Engineer: The target is bacterial uroporphyrin-III C-methyltransferase: MGTLSLKRAYVPPDPNDGIRLLIDRLWPRGVSRSEAAIDCWMKEIAPSVPLRKWFGHDPARFAEFSERYREELDENPEAVAQLCDMVRQHDVTLVYAARDPHINHARVLAEYLAEHECSPNATT

The starting antibody Fv, with heavy (HC) and light (LC) chains each numbered sequentially, is: VH: EVQLVQSGAEVKKPGSSVKVSCKASGYTFGDYLISWVRQAPGQGLEWMGVIIPLFGNTNYAQKFQGRVTITADESTSTAYMELSSLRSEDTAVYYCAREDYDGFEYETYWGQGTLVTVSS VL: NFMLTQPHSVSESPGKTVTISCTRSSGSIGFQDAQWYQQRPGSAPTTVIYEGELTPSGVPDRFSGSIDSSSNSASLTISGLKTEDEADYYCQSQDSDSGYRVFGGGTKLTVL

Analyst: All structures and effects on binding here are computed estimates, untested by experiment.

Engineer: How does serine in place of LC Ile29, in CDR-L1, affect the bound state?

Analyst: It is predicted to stabilise it, and this variant becomes the baseline. Isoleucine has no steady target contact, while serine grazes target Trp41 and Lys43. LC Gln94 gains hydrogen bonds to the backbone of target Pro28 and Gly30, and target Arg99 trades its HC Tyr32 contacts for a salt bridge with HC Asp31. The smaller residue may help indirectly, by letting the loops settle differently.

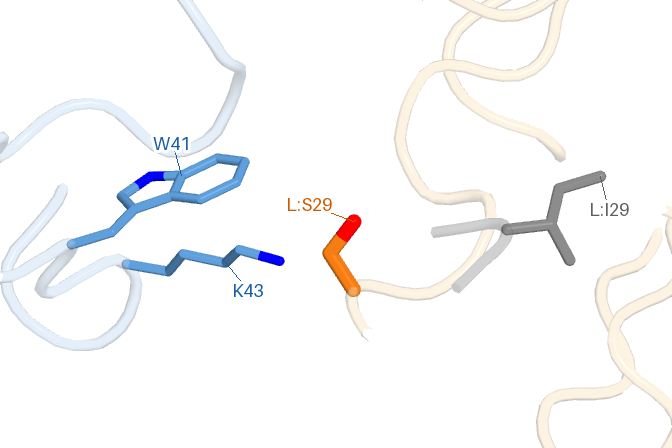
Serine in place of LC Ile29 near target Trp41 and Lys43, with the old side chain overlaid in gray, the new one orange and target residues blue. Dashes in these pictures mark polar contacts in a single prediction; the text goes by what most predictions agree on, which may be fewer bonds.

Engineer: Do glycine in place of HC Asp31 and leucine in place of HC Phe55 together reduce binding?

Analyst: Yes, predicted binding falls, so neither is kept. In CDR-H1, Asp31's packing and salt bridge with target Arg99 give way to a backbone hydrogen bond. In CDR-H2, leucine rests against target Tyr10 as phenylalanine does. New salt bridges elsewhere apparently fail to compensate, and either edit could be responsible.

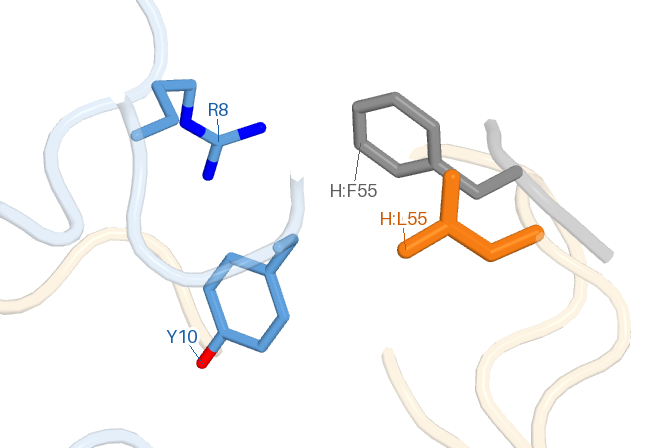
Leucine in place of HC Phe55, with target Arg8 and Tyr10.

Engineer: Is the variant with tyrosine in place of HC Asp102, in CDR-H3, a stronger binder than the baseline?

Analyst: No, it is predicted to be weaker. Aspartate hydrogen-bonds to target His57 and sits against Ala97 and Ala98. Tyrosine lies against target Asp24 and Ala97 but loses that bond, suggesting that a short, polar acceptor suits this spot.

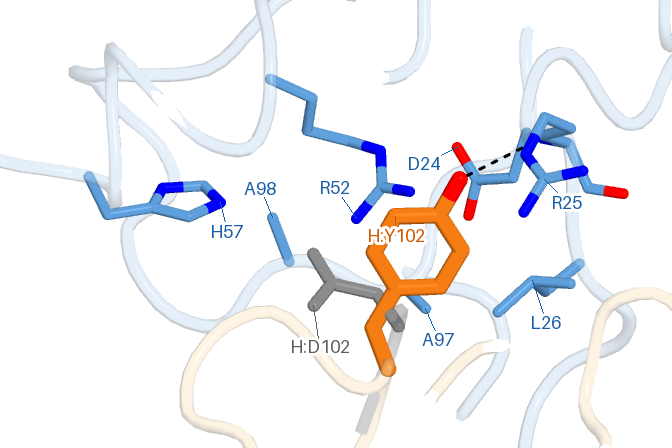
Tyrosine in place of HC Asp102, with target residues including Asp24, His57, Ala97 and Ala98.

Engineer: Should serine in place of LC Asp33, in CDR-L1, be considered a downgrade?

Analyst: Yes, a predicted downgrade. Both residues only brush target Leu26, so direct contacts explain little, although LC Gln35 loses its hydrogen bond to target Arg29.

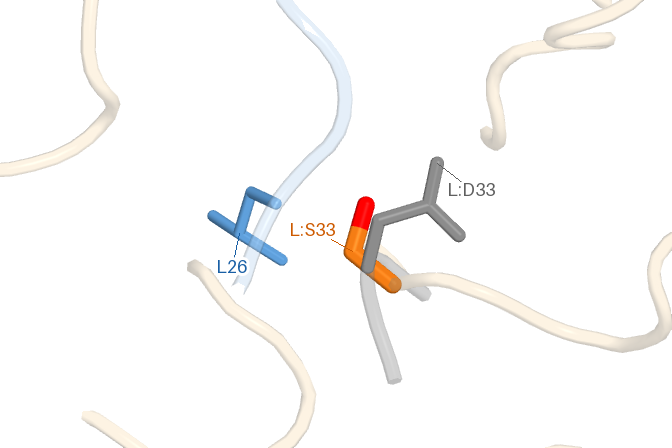
Serine in place of LC Asp33, beside target Leu26.

Engineer: Do serine in place of HC Glu105 and aspartate in place of LC Gln32 sacrifice binding strength?

Analyst: No, modelled strength is about the same, and the baseline stays. Neither residue at HC 105, in CDR-H3, holds a steady target contact here. In CDR-L1, aspartate keeps glutamine's packing against target Arg25 and adds a salt bridge. Hydrogen bonds from HC Tyr101 and LC Gln35 to target Arg29 disappear, possibly offsetting that gain.

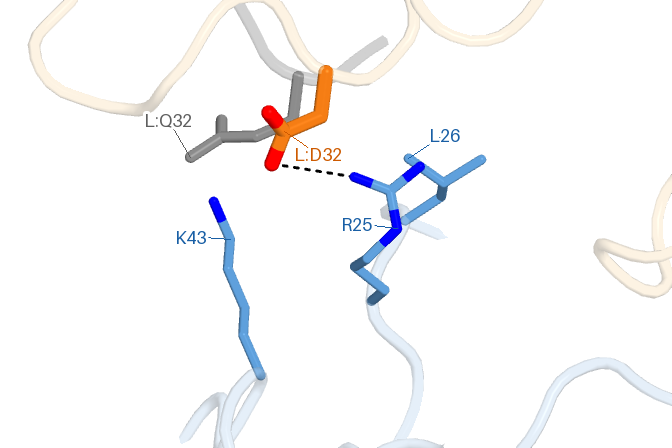
Aspartate in place of LC Gln32, with target Arg25, Leu26 and Lys43.

Engineer: Would you expect tyrosine in place of LC Gly99, in CDR-L3, to destabilise the complex?

Analyst: Yes, the complex is expected to be less stable. Glycine skims the target loop from Gly30 to Ser32. Tyrosine presses against both those residues, and LC Gln94 loses its bonds to the target backbone. The ring may be too bulky for such a close approach.

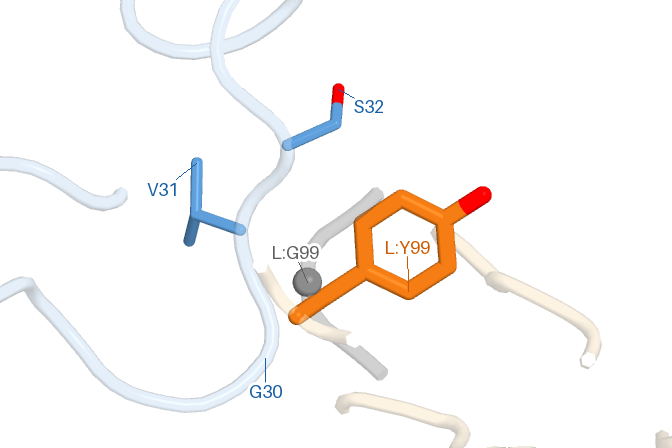
Tyrosine in place of LC Gly99, with target Gly30, Val31 and Ser32.

Engineer: How would you characterise the impact of aspartate in place of HC Tyr101, in CDR-H3?

Analyst: Computed stability is essentially unaltered, so the edit is not kept. Tyrosine lies against target Tyr10 and uses its backbone to bond with Tyr10 and Arg29. Aspartate still contacts both and hydrogen-bonds to Tyr10, so the binder's ring appears dispensable.

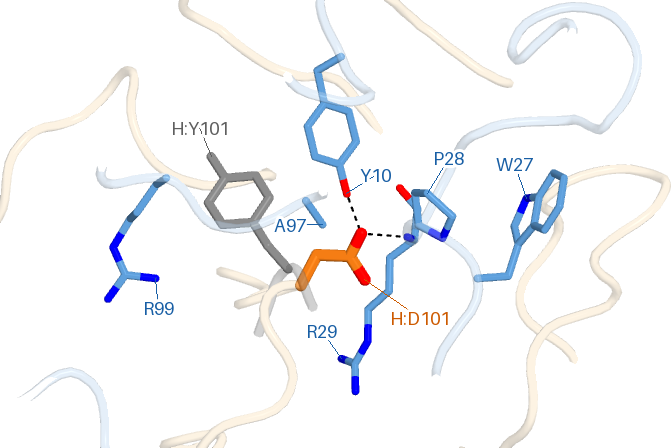
Aspartate in place of HC Tyr101, with target residues including Tyr10, Arg29 and Arg99.

Engineer: Does isoleucine in place of LC Asp33 reduce binding?

Analyst: Yes, predicted binding drops sharply. Isoleucine turns a glancing contact with target Leu26 into real packing, while LC Gln35 again loses its bond to target Arg29. Since serine also does worse, the aspartate's charge may matter on this arginine-rich target surface.

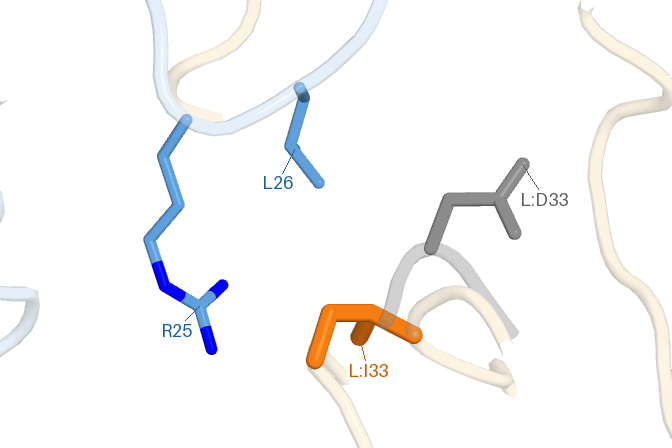
Isoleucine in place of LC Asp33, with target Arg25 and Leu26.

Engineer: Does isoleucine in place of LC Ser96, in CDR-L3, make a stronger binder than the baseline?

Analyst: Yes, it is predicted to be stronger and becomes the new baseline. Isoleucine keeps serine's contact with target Trp27 and its backbone bond to target Arg33. It gives up the side-chain hydrogen bond to Arg33 but nestles against that residue and target Trp41. Covering the tryptophans with a nonpolar branch plausibly outweighs both this loss and that of LC Gln94's bond to target Pro28.

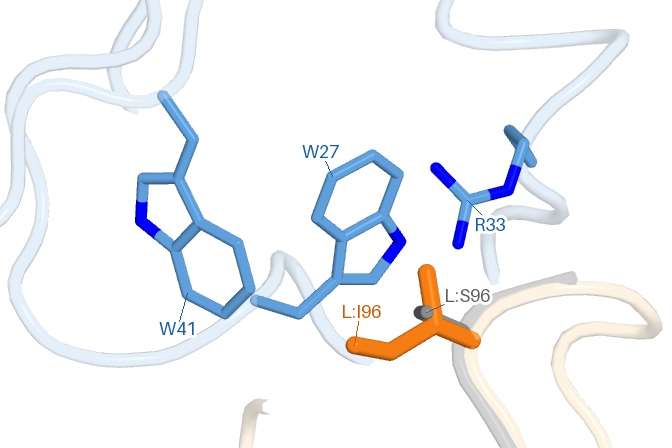
Isoleucine in place of LC Ser96, with target Trp27, Arg33 and Trp41.

Engineer: Is tryptophan in place of HC Gly103, in CDR-H3, a downgrade?

Analyst: No, it is a lateral move in the predictions, and glycine stays. Glycine scarcely reaches target Leu26 and Arg29, whereas tryptophan packs against both and hydrogen-bonds with target Trp27 and Arg52. HC Asp31 meanwhile loses its salt bridge to target Arg99. Added contacts need not bring a net gain.

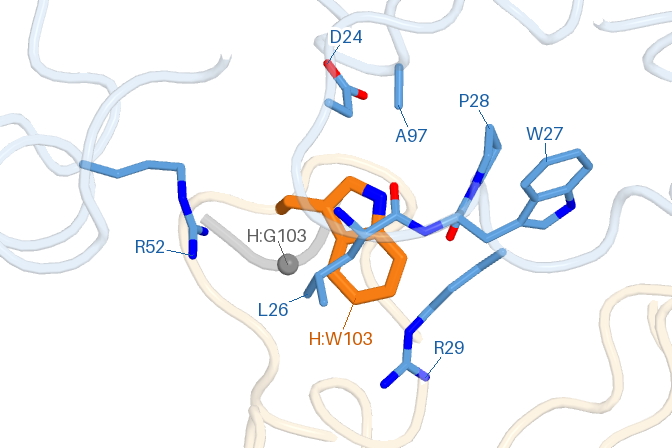
Tryptophan in place of HC Gly103, with target residues including Leu26, Trp27, Arg29 and Arg52.

Engineer: Does phenylalanine in place of LC Leu54, in CDR-L2, sacrifice binding strength?

Analyst: No, predicted strength is preserved, and the baseline is unchanged. Both side chains rest on Val49 in a target helix, which seems to accept either hydrophobic shape.

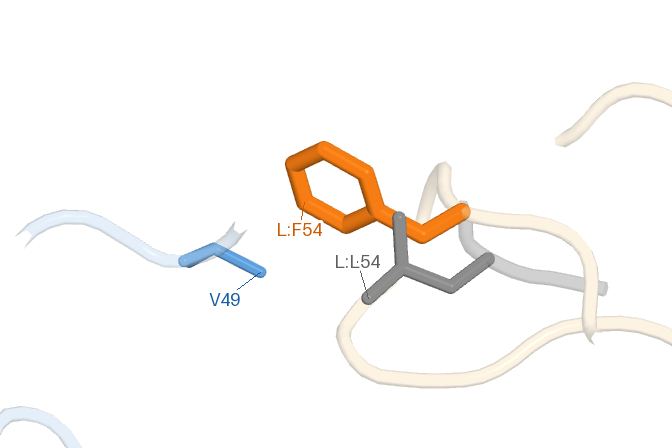
Phenylalanine in place of LC Leu54, beside target Val49.

Engineer: Would you expect tyrosine in place of LC Asp33 to destabilise the complex?

Analyst: Yes, the modelled complex is far less stable. Tyrosine contacts target Leu26 more fully than aspartate does, but LC Gln94 loses its bond to target Gly30. Taken with serine and isoleucine, this suggests that removing the charge hurts and adding hydrophobic bulk hurts more.

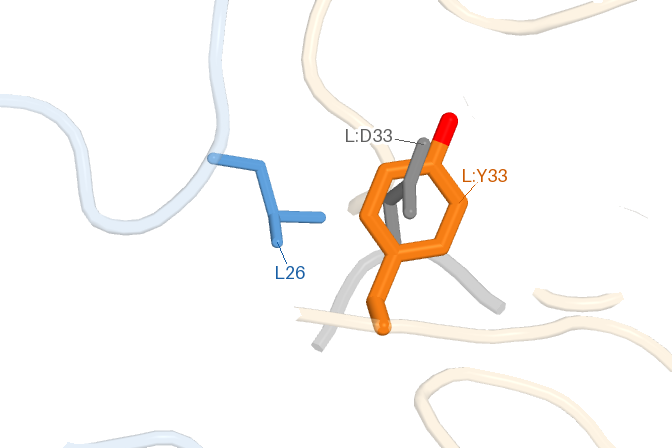
Tyrosine in place of LC Asp33, beside target Leu26.

Engineer: With LC Ile96 in the baseline, how does tyrosine in place of LC Gly99 affect the bound state?

Analyst: It is predicted to destabilise it greatly. Glycine's light touch becomes packing against target Val31, Ser32 and Glu35. No bonds are lost elsewhere this time, so LC Gln94 cannot explain both results. Crowding, or a backbone shape that needs glycine, could.

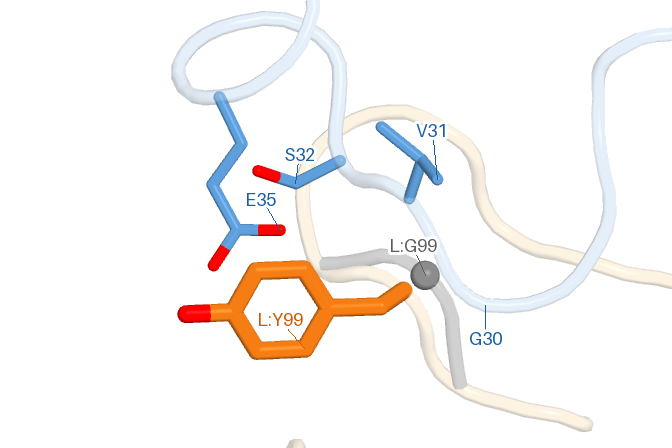
Tyrosine in place of LC Gly99, with target Gly30, Val31, Ser32 and Glu35.

Engineer: Do asparagine in place of HC Phe55 and leucine in place of HC Glu99 reduce binding?

Analyst: No, they increase predicted binding, and both are kept. Asparagine exchanges phenylalanine's packing against target Tyr10 and Val11 for a hydrogen bond to the Tyr10 backbone. In CDR-H3, leucine only grazes target Arg29, as glutamate does, but neighbouring HC Asp100 gains a salt bridge to it. HC Ile52 and Leu54 also settle against target Gly30 and Tyr10, respectively. Neither edit can be credited alone.

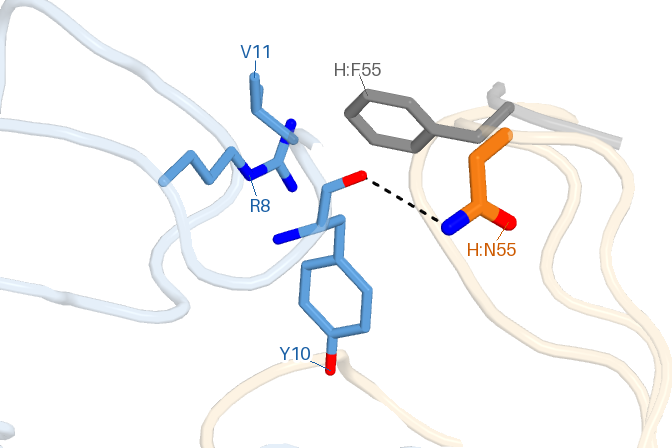
Asparagine in place of HC Phe55, with target Arg8, Tyr10 and Val11.

Engineer: Which variant ranks best overall?

Analyst: The one combining LC Ser29 and Ile96 with HC Asn55 and Leu99, which is predicted to bind far better than the start, with a confidently modelled interface: VH: EVQLVQSGAEVKKPGSSVKVSCKASGYTFGDYLISWVRQAPGQGLEWMGVIIPLNGNTNYAQKFQGRVTITADESTSTAYMELSSLRSEDTAVYYCARLDYDGFEYETYWGQGTLVTVSS VL: NFMLTQPHSVSESPGKTVTISCTRSSGSSGFQDAQWYQQRPGSAPTTVIYEGELTPSGVPDRFSGSIDSSSNSASLTISGLKTEDEADYYCQSQDIDSGYRVFGGGTKLTVL

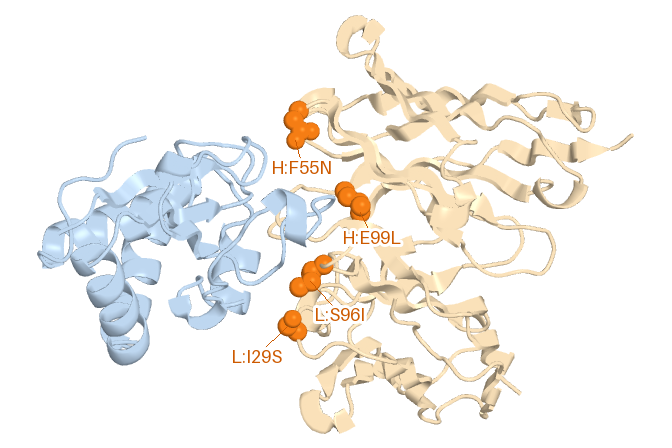
The final complex, with the target pale blue, the binder pale orange and side chains that differ from the start as orange spheres.

Engineer: What does this target want from a binder?

Analyst: The predictions favour acidic side chains facing its arginines: HC Asp31 and Glu105 at target Arg99, HC Asp100 at Arg29, LC Glu51 at Arg25 and Arg52, and LC Asp97 at Arg33. They also favour a branched hydrophobe at LC 96 against target Trp27, aspartate at HC 102 bonding to target His57, a small polar residue at LC 29, and HC Asn55 paired with Leu99. HC 101, HC 103 and LC 54 appear more tolerant. They argue against replacing LC Asp33 or putting a bulky ring at LC Gly99, even though both residues hardly touch the target.